User: The target is G2/mitotic-specific cyclin-4 from Candida albicans, cyclin N-terminal domain: EIFNYLHELENKFTPDPNYMDFQDDLKWEMRAVLIDWVVQVHARFNLFSETLYLTVNYIDRFLSKRRVSLSRFQLVGAVALFIAAKYEEINCPTVQEIAYMADNAYSIDEFLKAERFMIDVLEFDL

The starting antibody Fv is: VH: QITLKESGPTLVKPTQTLTLTCTVSGFDLEPKTIHWIRQPPGKALEWLGVIGVFNLVYYNAAFMSRLTITKDNSKNQVVLTMNNMDPVDTATYYCARTDSDIRTIGYWGQGTLVTVSS VL: DIQMTQSPSSLSASVGDRVTITCKASQDIDDYLAWYQQKPGKAPKLLIYDATSRYTGVPDRFSGSGYGTDFTFTISSLQPEDIATYFCQQRDDLPYTFGQGTKLEIK

Co-folded model of the target and the binder:
């Protein structure tokens, strides 16, 4: 009984290992580039390692559930980091600070809309 | 004053590798995004790729197997490498920067014509 | 990739005429569209961004309109220095794509 419950939790929070087959515009090589960028942004803000683990988990879970255009791929990474930082950090980077790390390619309004969407897609599993 | 300038060979033989350098001035390159765009004679512009903060790079899928874009912030340079050149790759090559306030490409280099022929 | 179809391909008009160029996107791109002027042998010059906004230093005879898939660029009173090729560019998705251009001549 308890083992079935633990198995169900593991499956709920585990990304689909083949989710790139679902994606139209993305490949595994692009994920590696995005994650490297996320690691460098994380280091620039001197965030906790827990924040990085959550960010990567959020990215993979989101990409398992929604198709993402190439132009929005960096936004997914930035928003995932912002959400994870708000959950784990005492001093979370501002949305402006994170947007600057993407050379302001996304407006603050776009960023905040994407945040609300990602929270919804992840079903409050944050 | 913001400037971008492309430099490199103007004539390349088929199968050779093209290397072009975009040298920038008047702004700090590190936080900025640089695009490479080409224009074949008499034809529409073609976006090749982009490199941004922390070397985040995206390539046009049509050219992806042949392209490398790198950024050297200490030299104020962005480098385009394109392998296995073919006569159809004859074009004027531009580097360009987004105007971040409007999220639109607003600064262009003068361009350099690269001719690929035997 | 988003296809940008521009018309007409060439256009001849007199000084003082109103000139209109259209651009159609293969999918909804909201207002993520720019218009550029390119003179022979020169780099493109940004005129209009976000479909309707004039870039810094651009004369007010240049304007843009549209949203979604259908966009229009207008020169309200053609000047001799406006001889150029004009083209649209979408920034909604990568790769960025460009219209094939409209070559404008003074008759």
């Amino acid at each position: 009984e308890i083992f079935n419950y633990l198995h169900e939790l593991e499956n709920k929070f585990t990304p689909d290992p083949n989710y790139m087959d679902f994606q139209d515009d993305l490949k595994w090589e692009m994920r590696a580039v995005l994650i490297d960028w996320v690691v460098q942004v994380h280091a620039r803000f001197n965030l906790f390692s827990e924040t990085l683990y959550l960010t990567v988990n959020y990215i993979d879970r989101f990409l398992s559930k929604r198709r993402v255009s190439l132009s929005r791929f960096q936004l997914v990474g930035a928003v995932a980091l912002f959400i994870a930082a708000k959950y784990e950090e005492i001093n979370c980077p501002t949305v402006q600070e994170i947007a600057y790390m993407a050379d302001n390619a996304y407006s603050i309004d776009e960023f905040l809309k994407a945040e609300r969407f990602m929270i919804d897609v992840l079903e409050f599993d944050l | 004053q913001i400037t971008l300038k492309e430099s490199g060979p103007t004539l390349v033989k088929p199968t050779q590798t093209l290397t072009l350098t975009c040298t920038v001035s008047g702004f700090d390159l590190e936080p900025k995004t640089i695009h490479w765009i080409r224009q074949p004679p008499g034809k529409a512009l073609e976006w090749l790729g982009v490199i941004g903060v922390f070397n985040l790079v995206y390539y046009n899928a049509a050219f992806m197997s042949r392209l490398t874009i790198t950024k050297d912030n200490s030299k104020n340079q962005v480098v385009l490498t394109m392998n296995n050149m073919d006569p159809v790759d004859t074009a004027t090559y531009y580097c360009a920067r987004t105007d971040s306030d409007i999220r639109t490409i607003g600064y262009w280099g003068q361009g350099t014509l690269v001719t690929v022929s035997s | 990739d988003i296809q940008m179809t521009q018309s007409p391909s060439s256009l001849s008009a007199s000084v003082g005429d109103r000139v209109t160029i259209t651009c159609k996107a293969s999918q909804d791109i909201d207002d993520y569209l720019a218009w550029y002027q390119q003179k022979p042998g020169k780099a493109p010059k940004l005129l209009i961004y976000d479909a309707t906004s004039r870039y810094t230093g651009v004369p007010d005879r240049f304007s843009g309109s549209g949203y979604g898939t259908d966009f229009t660029f207008t020169i309200s009173s053609l000047q001799p220095e406006d001889i150029a090729t004009y083209f649209c560019q979408q920034r909604d998705d990568l790769p960025y794509t460009f219209g094939q251009g409209t070559k404008l001549e003074i008759k």

Where do they meet?

Advisor: CDR-H2 lies against target helix residues from V33 to R44, CDR-H1 and CDR-H3 flank the D103 loop, and CDR-L3 meets L70 to R72. H: and L: mark the binder's heavy and light chains, target residues have no prefix, and numbering is sequential along each chain. All structures and binding outcomes here are computed, not measured.

User: H:F54N/H:S100N/H:R103Y changes a ring nestled against W37, Q40, V41, R44 and M101, a hydrogen bond to D103, and an arginine lying along N104 to S107. Does it leave binding unchanged?

Advisor: No, predicted binding goes down. The antibody adopts another pose, with H:Y103 bonding to the backbone of D120 to E123, perhaps because its original anchors are gone.

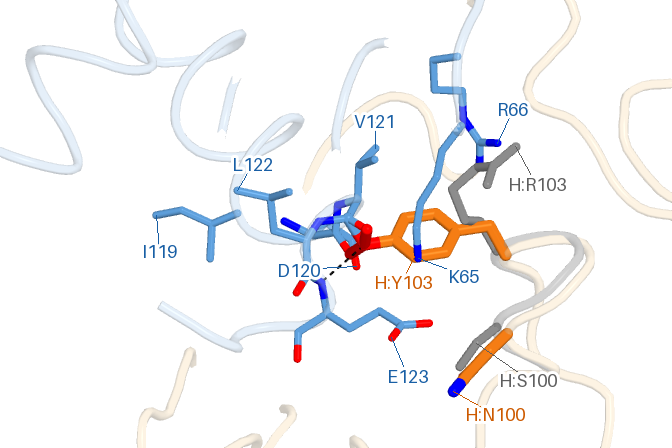
H:R103Y/H:S100N near R66 and E123, with the old binder overlaid on the new pose, old side chains gray, new ones orange and target residues blue. Here and below, any dashes link polar atoms that lie close in one sampled model; only those that persist from model to model count as bonds in the text.

User: H:E30 and L:D92 form salt bridges with R44 and R72, and H:S100 bonds to D103. How would affinity compare with H:E30R/H:S100Y/L:D92T?

Advisor: Predicted affinity is far lower, and no reliable pose emerges. Removing two acids that face arginines plausibly spoils the charge match.

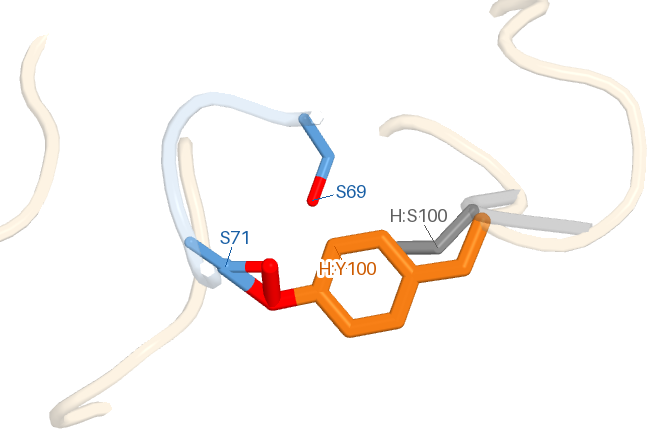
H:S100Y near S69 and S71, with the old binder overlaid on the new pose.

User: H:P31 touches Y100, H:V53 touches M101, and H:T104 has no steady partner. Does H:P31G/H:V53I/H:T104V reduce affinity?

Advisor: Yes, in the prediction. Isoleucine reaches M101 and D103, but glycine leaves Y100, which may contribute.

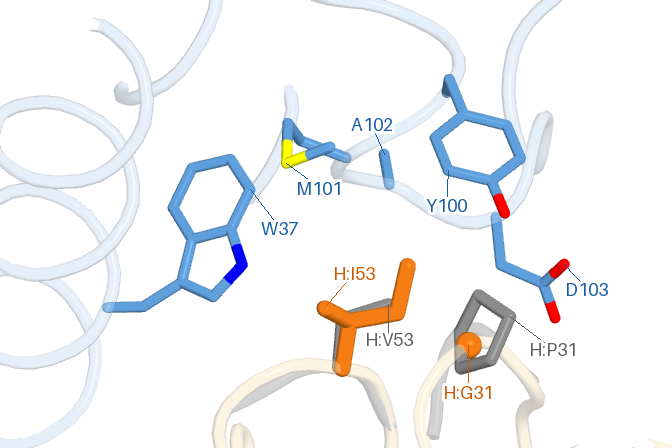
H:V53I/H:P31G beside Y100, M101 and D103.

User: Does H:K32R/H:F54I, changing the lysine paired with D103 and the ring against W37, weaken binding?

Advisor: Yes, modelled binding is far weaker. With no dependable pose, contacts cannot explain why.

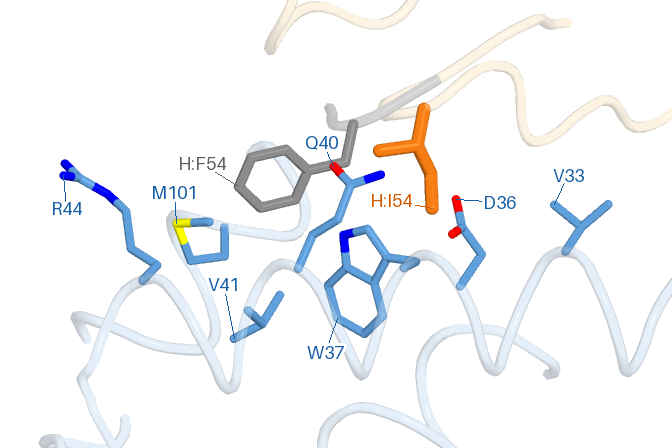
H:F54I among W37, Q40 and V41.

User: Any benefit from H:P31L/H:T33S/H:F54L, at residues contacting Y100, D103 and the W37 patch respectively?

Advisor: None, it is a large predicted liability. The pose is uncertain, and no single mutation can be blamed.

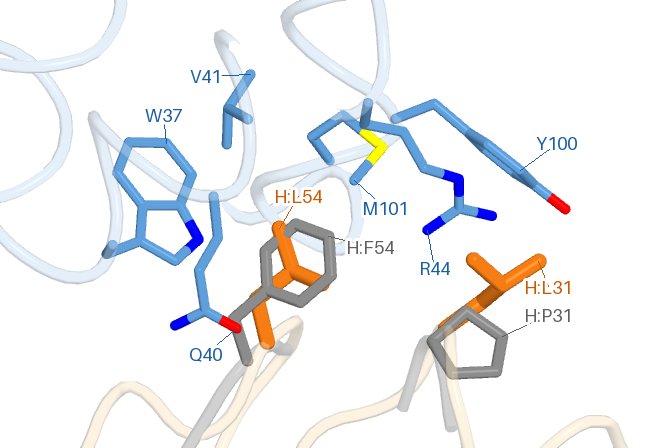
H:F54L/H:P31L near W37 and Y100.

User: Does H:V53I/H:F54Y, where both original residues touch M101, leave binding unchanged?

Advisor: No, computed binding falls. Both still reach M101, but R44 loses the ring and its salt bridge to H:E30. The added hydroxyl may disturb that arginine.

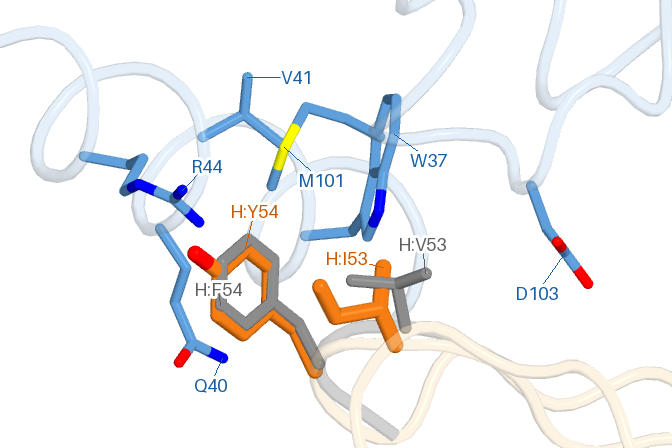
H:F54Y/H:V53I near R44 and M101.

User: L:D93 hydrogen-bonds to S71 near the like-charged D25, and L:L94 rests on L70 and S71. How would a candidate with L:D93K/L:L94H compare?

Advisor: Its expected affinity is far lower. Histidine keeps both neighbors, while lysine moves to S69. Losing the S71 bonds may outweigh any relief of repulsion.

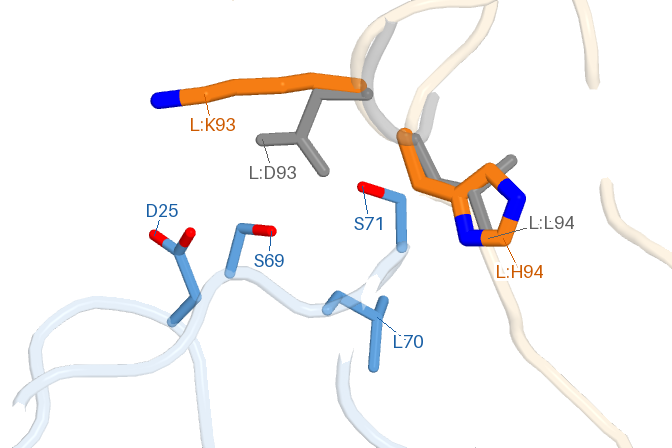
L:D93K/L:L94H near D25, S69 and S71.

User: H:P31 touches Y100, while L:D92 bonds to S71 and R72. Does H:P31M/L:D92Y reduce affinity?

Advisor: No, it raises predicted affinity, and this candidate becomes the parent for further mutations. Methionine spans Y100 and M101, while tyrosine keeps a backbone bond to S71. Added packing may help, and the R72 salt bridge appears dispensable.

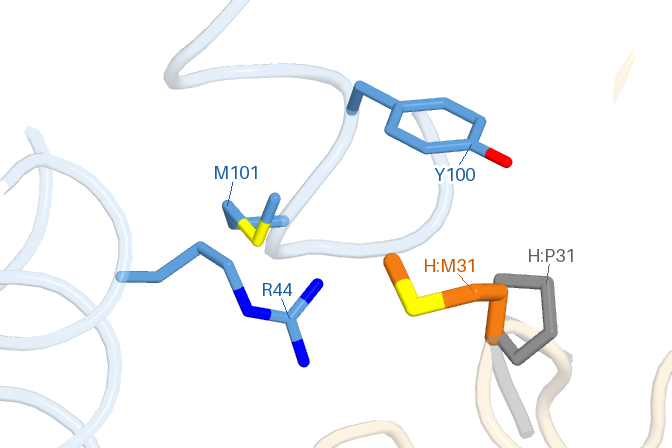
H:P31M beside Y100 and M101.

User: H:M31G/H:T33S/H:Y58L replaces that methionine, a threonine bonded to D103, and a tyrosine contacting L70, F73 and Q74. Does it weaken binding?

Advisor: No, modelled binding looks unaffected, and the parent stays. Serine's hydroxyl preserves the D103 bonding and leucine keeps L70, though glycine only grazes D103. The contacts don't explain why the lost packing costs so little.

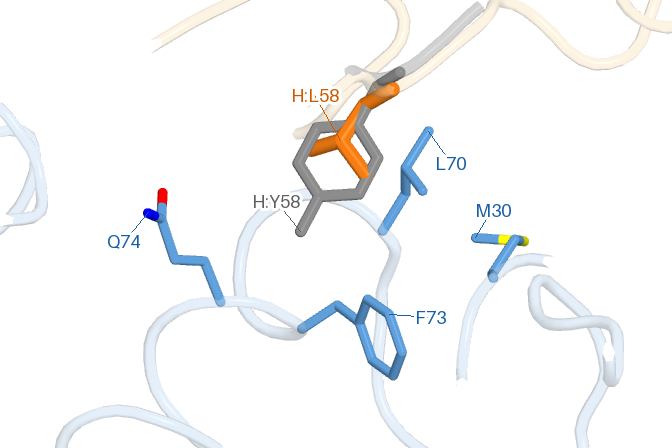
H:Y58L near L70, F73 and Q74.

User: Any benefit from H:M31I/H:F54Y/H:V57W? The first two residues share M101, and the valine just brushes V33.

Advisor: No predicted benefit or harm, so the parent stays. Tryptophan covers E29, M30 and V33, possibly offsetting the loss of M101 at H:I31 and of the R44 salt bridge.

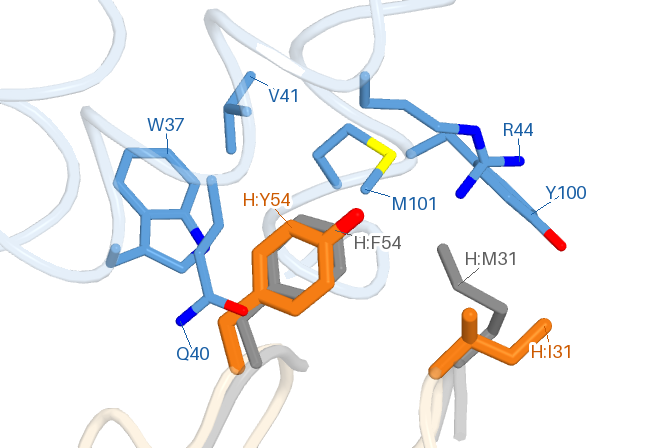
H:F54Y/H:M31I near R44, Y100 and M101.

User: H:E30 pairs with R44, and L:Y92 and L:D93 bond to S71. Does H:E30Y/L:Y92H/L:D93L leave binding unchanged?

Advisor: No, predicted binding drops sharply. H:Y30 finds no steady partner and both light-chain replacements merely skim the target, so lost polar contacts are a likely cause.

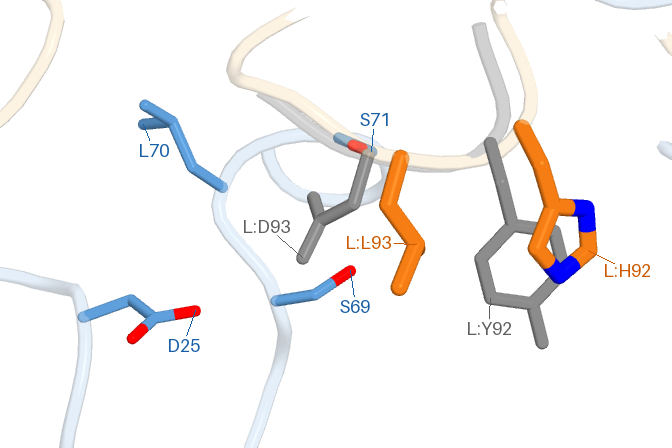
L:D93L/L:Y92H near S69 and S71.

User: Imagine the parent with H:M31Q/H:L56F/H:V57F. Methionine currently touches Y100 and M101, leucine touches W37 and Q74, and valine grazes V33. How would affinity compare?

Advisor: It is predicted to be slightly higher, making this the new parent. H:Q31 keeps Y100, H:F56 adds V33 and L34, and H:F57 settles on V33. The larger rings probably cover this hydrophobic helix face more fully.

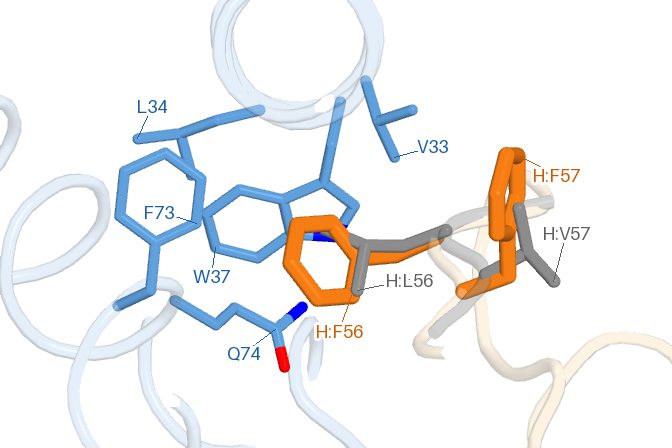
H:L56F/H:V57F beside V33, L34 and W37.

User: H:F54 sits in the W37 patch, L:R91 has no steady contact, and the L:Y92 backbone bonds to S71 and R72. Does H:F54L/L:R91Y/L:Y92D reduce affinity?

Advisor: Yes, slightly, by prediction. Leucine gives up packing against W37 and R44, L:D92 bonds only to S71, and L:Y91 remains unengaged. Either loss could matter.

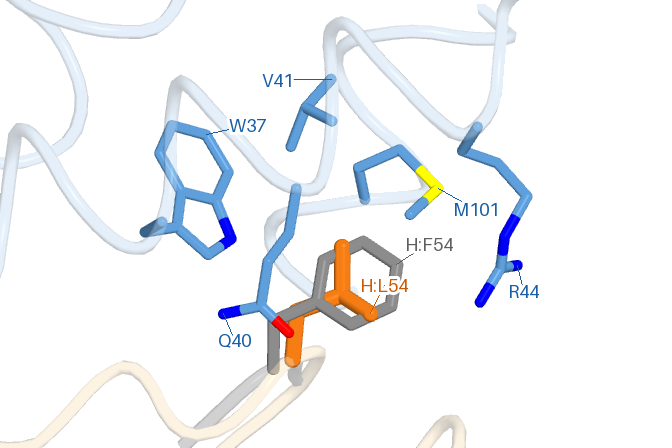
H:F54L near Q40, V41 and M101.

User: Does H:Q31G/H:F56L weaken binding? Glutamine touches Y100, and the ring touches V33, L34, W37 and Q74.

Advisor: Yes, computed binding weakens. Glycine loses Y100 and leucine loses V33, suggesting that together they cover too little surface.

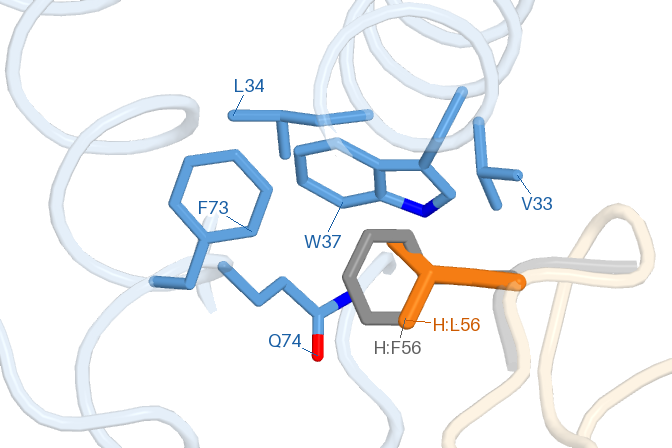
H:F56L near V33, L34 and W37.

User: Any benefit from H:F54L/L:T52S/L:Y92D? It changes the ring in the W37 patch, a threonine without steady contacts, and the tyrosine bonded to S71 and R72.

Advisor: None, it is a slight predicted liability. Leucine again loses W37 and R44, and L:D92 keeps only S71. The salt bridge from H:K32 to D103 also disappears, which may add to the cost.

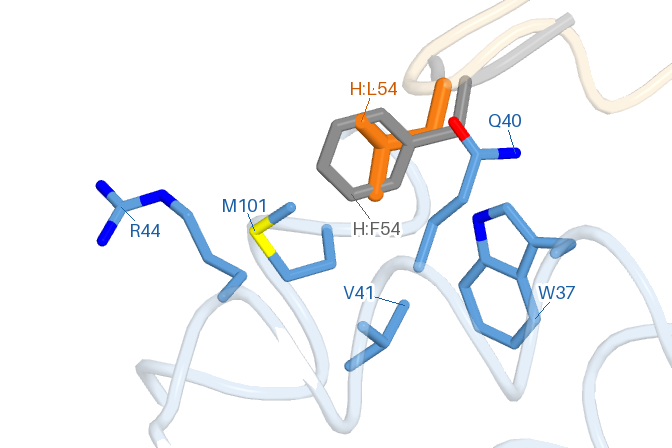
H:F54L among W37, Q40 and R44.

User: Does H:F54L/H:Y58L/L:R91Y leave binding unchanged? It replaces that same ring, the tyrosine contacting L70, F73 and Q74, and an unengaged arginine.

Advisor: No, predicted binding rises slightly, and these mutations are kept. H:L54 holds W37, Q40, V41 and M101, H:L58 keeps L70, and L:Y91 has no steady partner. New hydrogen bonds link H:V53 to W37, H:S100 to D103 and H:R103 to N104, so the smaller side chains may let the loops settle better.

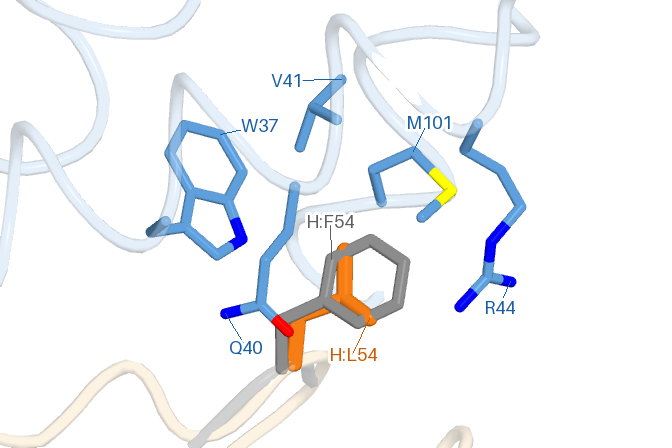
H:F54L beside W37, V41 and M101.

User: Which design comes out best overall?

Advisor: That last candidate, which is predicted to bind far better than the start and has a confidently modelled interface. It carries H:P31Q/H:F54L/H:L56F/H:V57F/H:Y58L/L:R91Y/L:D92Y.

Its sequence is: VH: QITLKESGPTLVKPTQTLTLTCTVSGFDLEQKTIHWIRQPPGKALEWLGVIGVLNFFLYNAAFMSRLTITKDNSKNQVVLTMNNMDPVDTATYYCARTDSDIRTIGYWGQGTLVTVSS VL: DIQMTQSPSSLSASVGDRVTITCKASQDIDDYLAWYQQKPGKAPKLLIYDATSRYTGVPDRFSGSGYGTDFTFTISSLQPEDIATYFCQQYYDLPYTFGQGTKLEIK

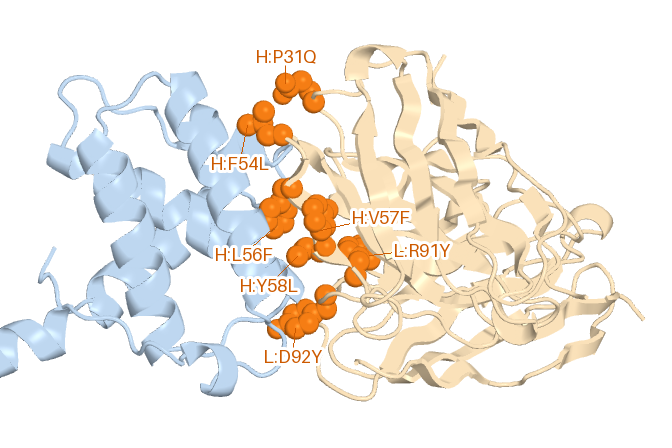
The final complex, with the target pale blue, the binder pale orange and side chains that differ from the start as orange spheres.

User: What does this target want from a binder?

Advisor: The predictions favor a hydrophobic CDR-H2: aromatic H:F56 and H:F57 around V33, leucine or phenylalanine at H:54 against W37 and M101, and leucine or tyrosine at H:58 on L70. Context matters, since H:F54L appears in both gains and losses, and no mutation is tested alone.

Around that core, they favor keeping the polar partners: acidic H:E30 for R44, basic H:K32 and the hydroxyls of H:T33 and H:S100 for D103, and L:D93 for S71, beside hydrophobic L:L94. Methionine or glutamine at H:31 reaches Y100, and L:Y92 is present in every improved candidate, though its contacts don't explain why.

They disfavor combinations that replace H:E30 or L:D93. Glycine at H:31, which abandons Y100, and tyrosine at H:54, which accompanies loss of the R44 salt bridge, appear only in candidates that at best match their parent.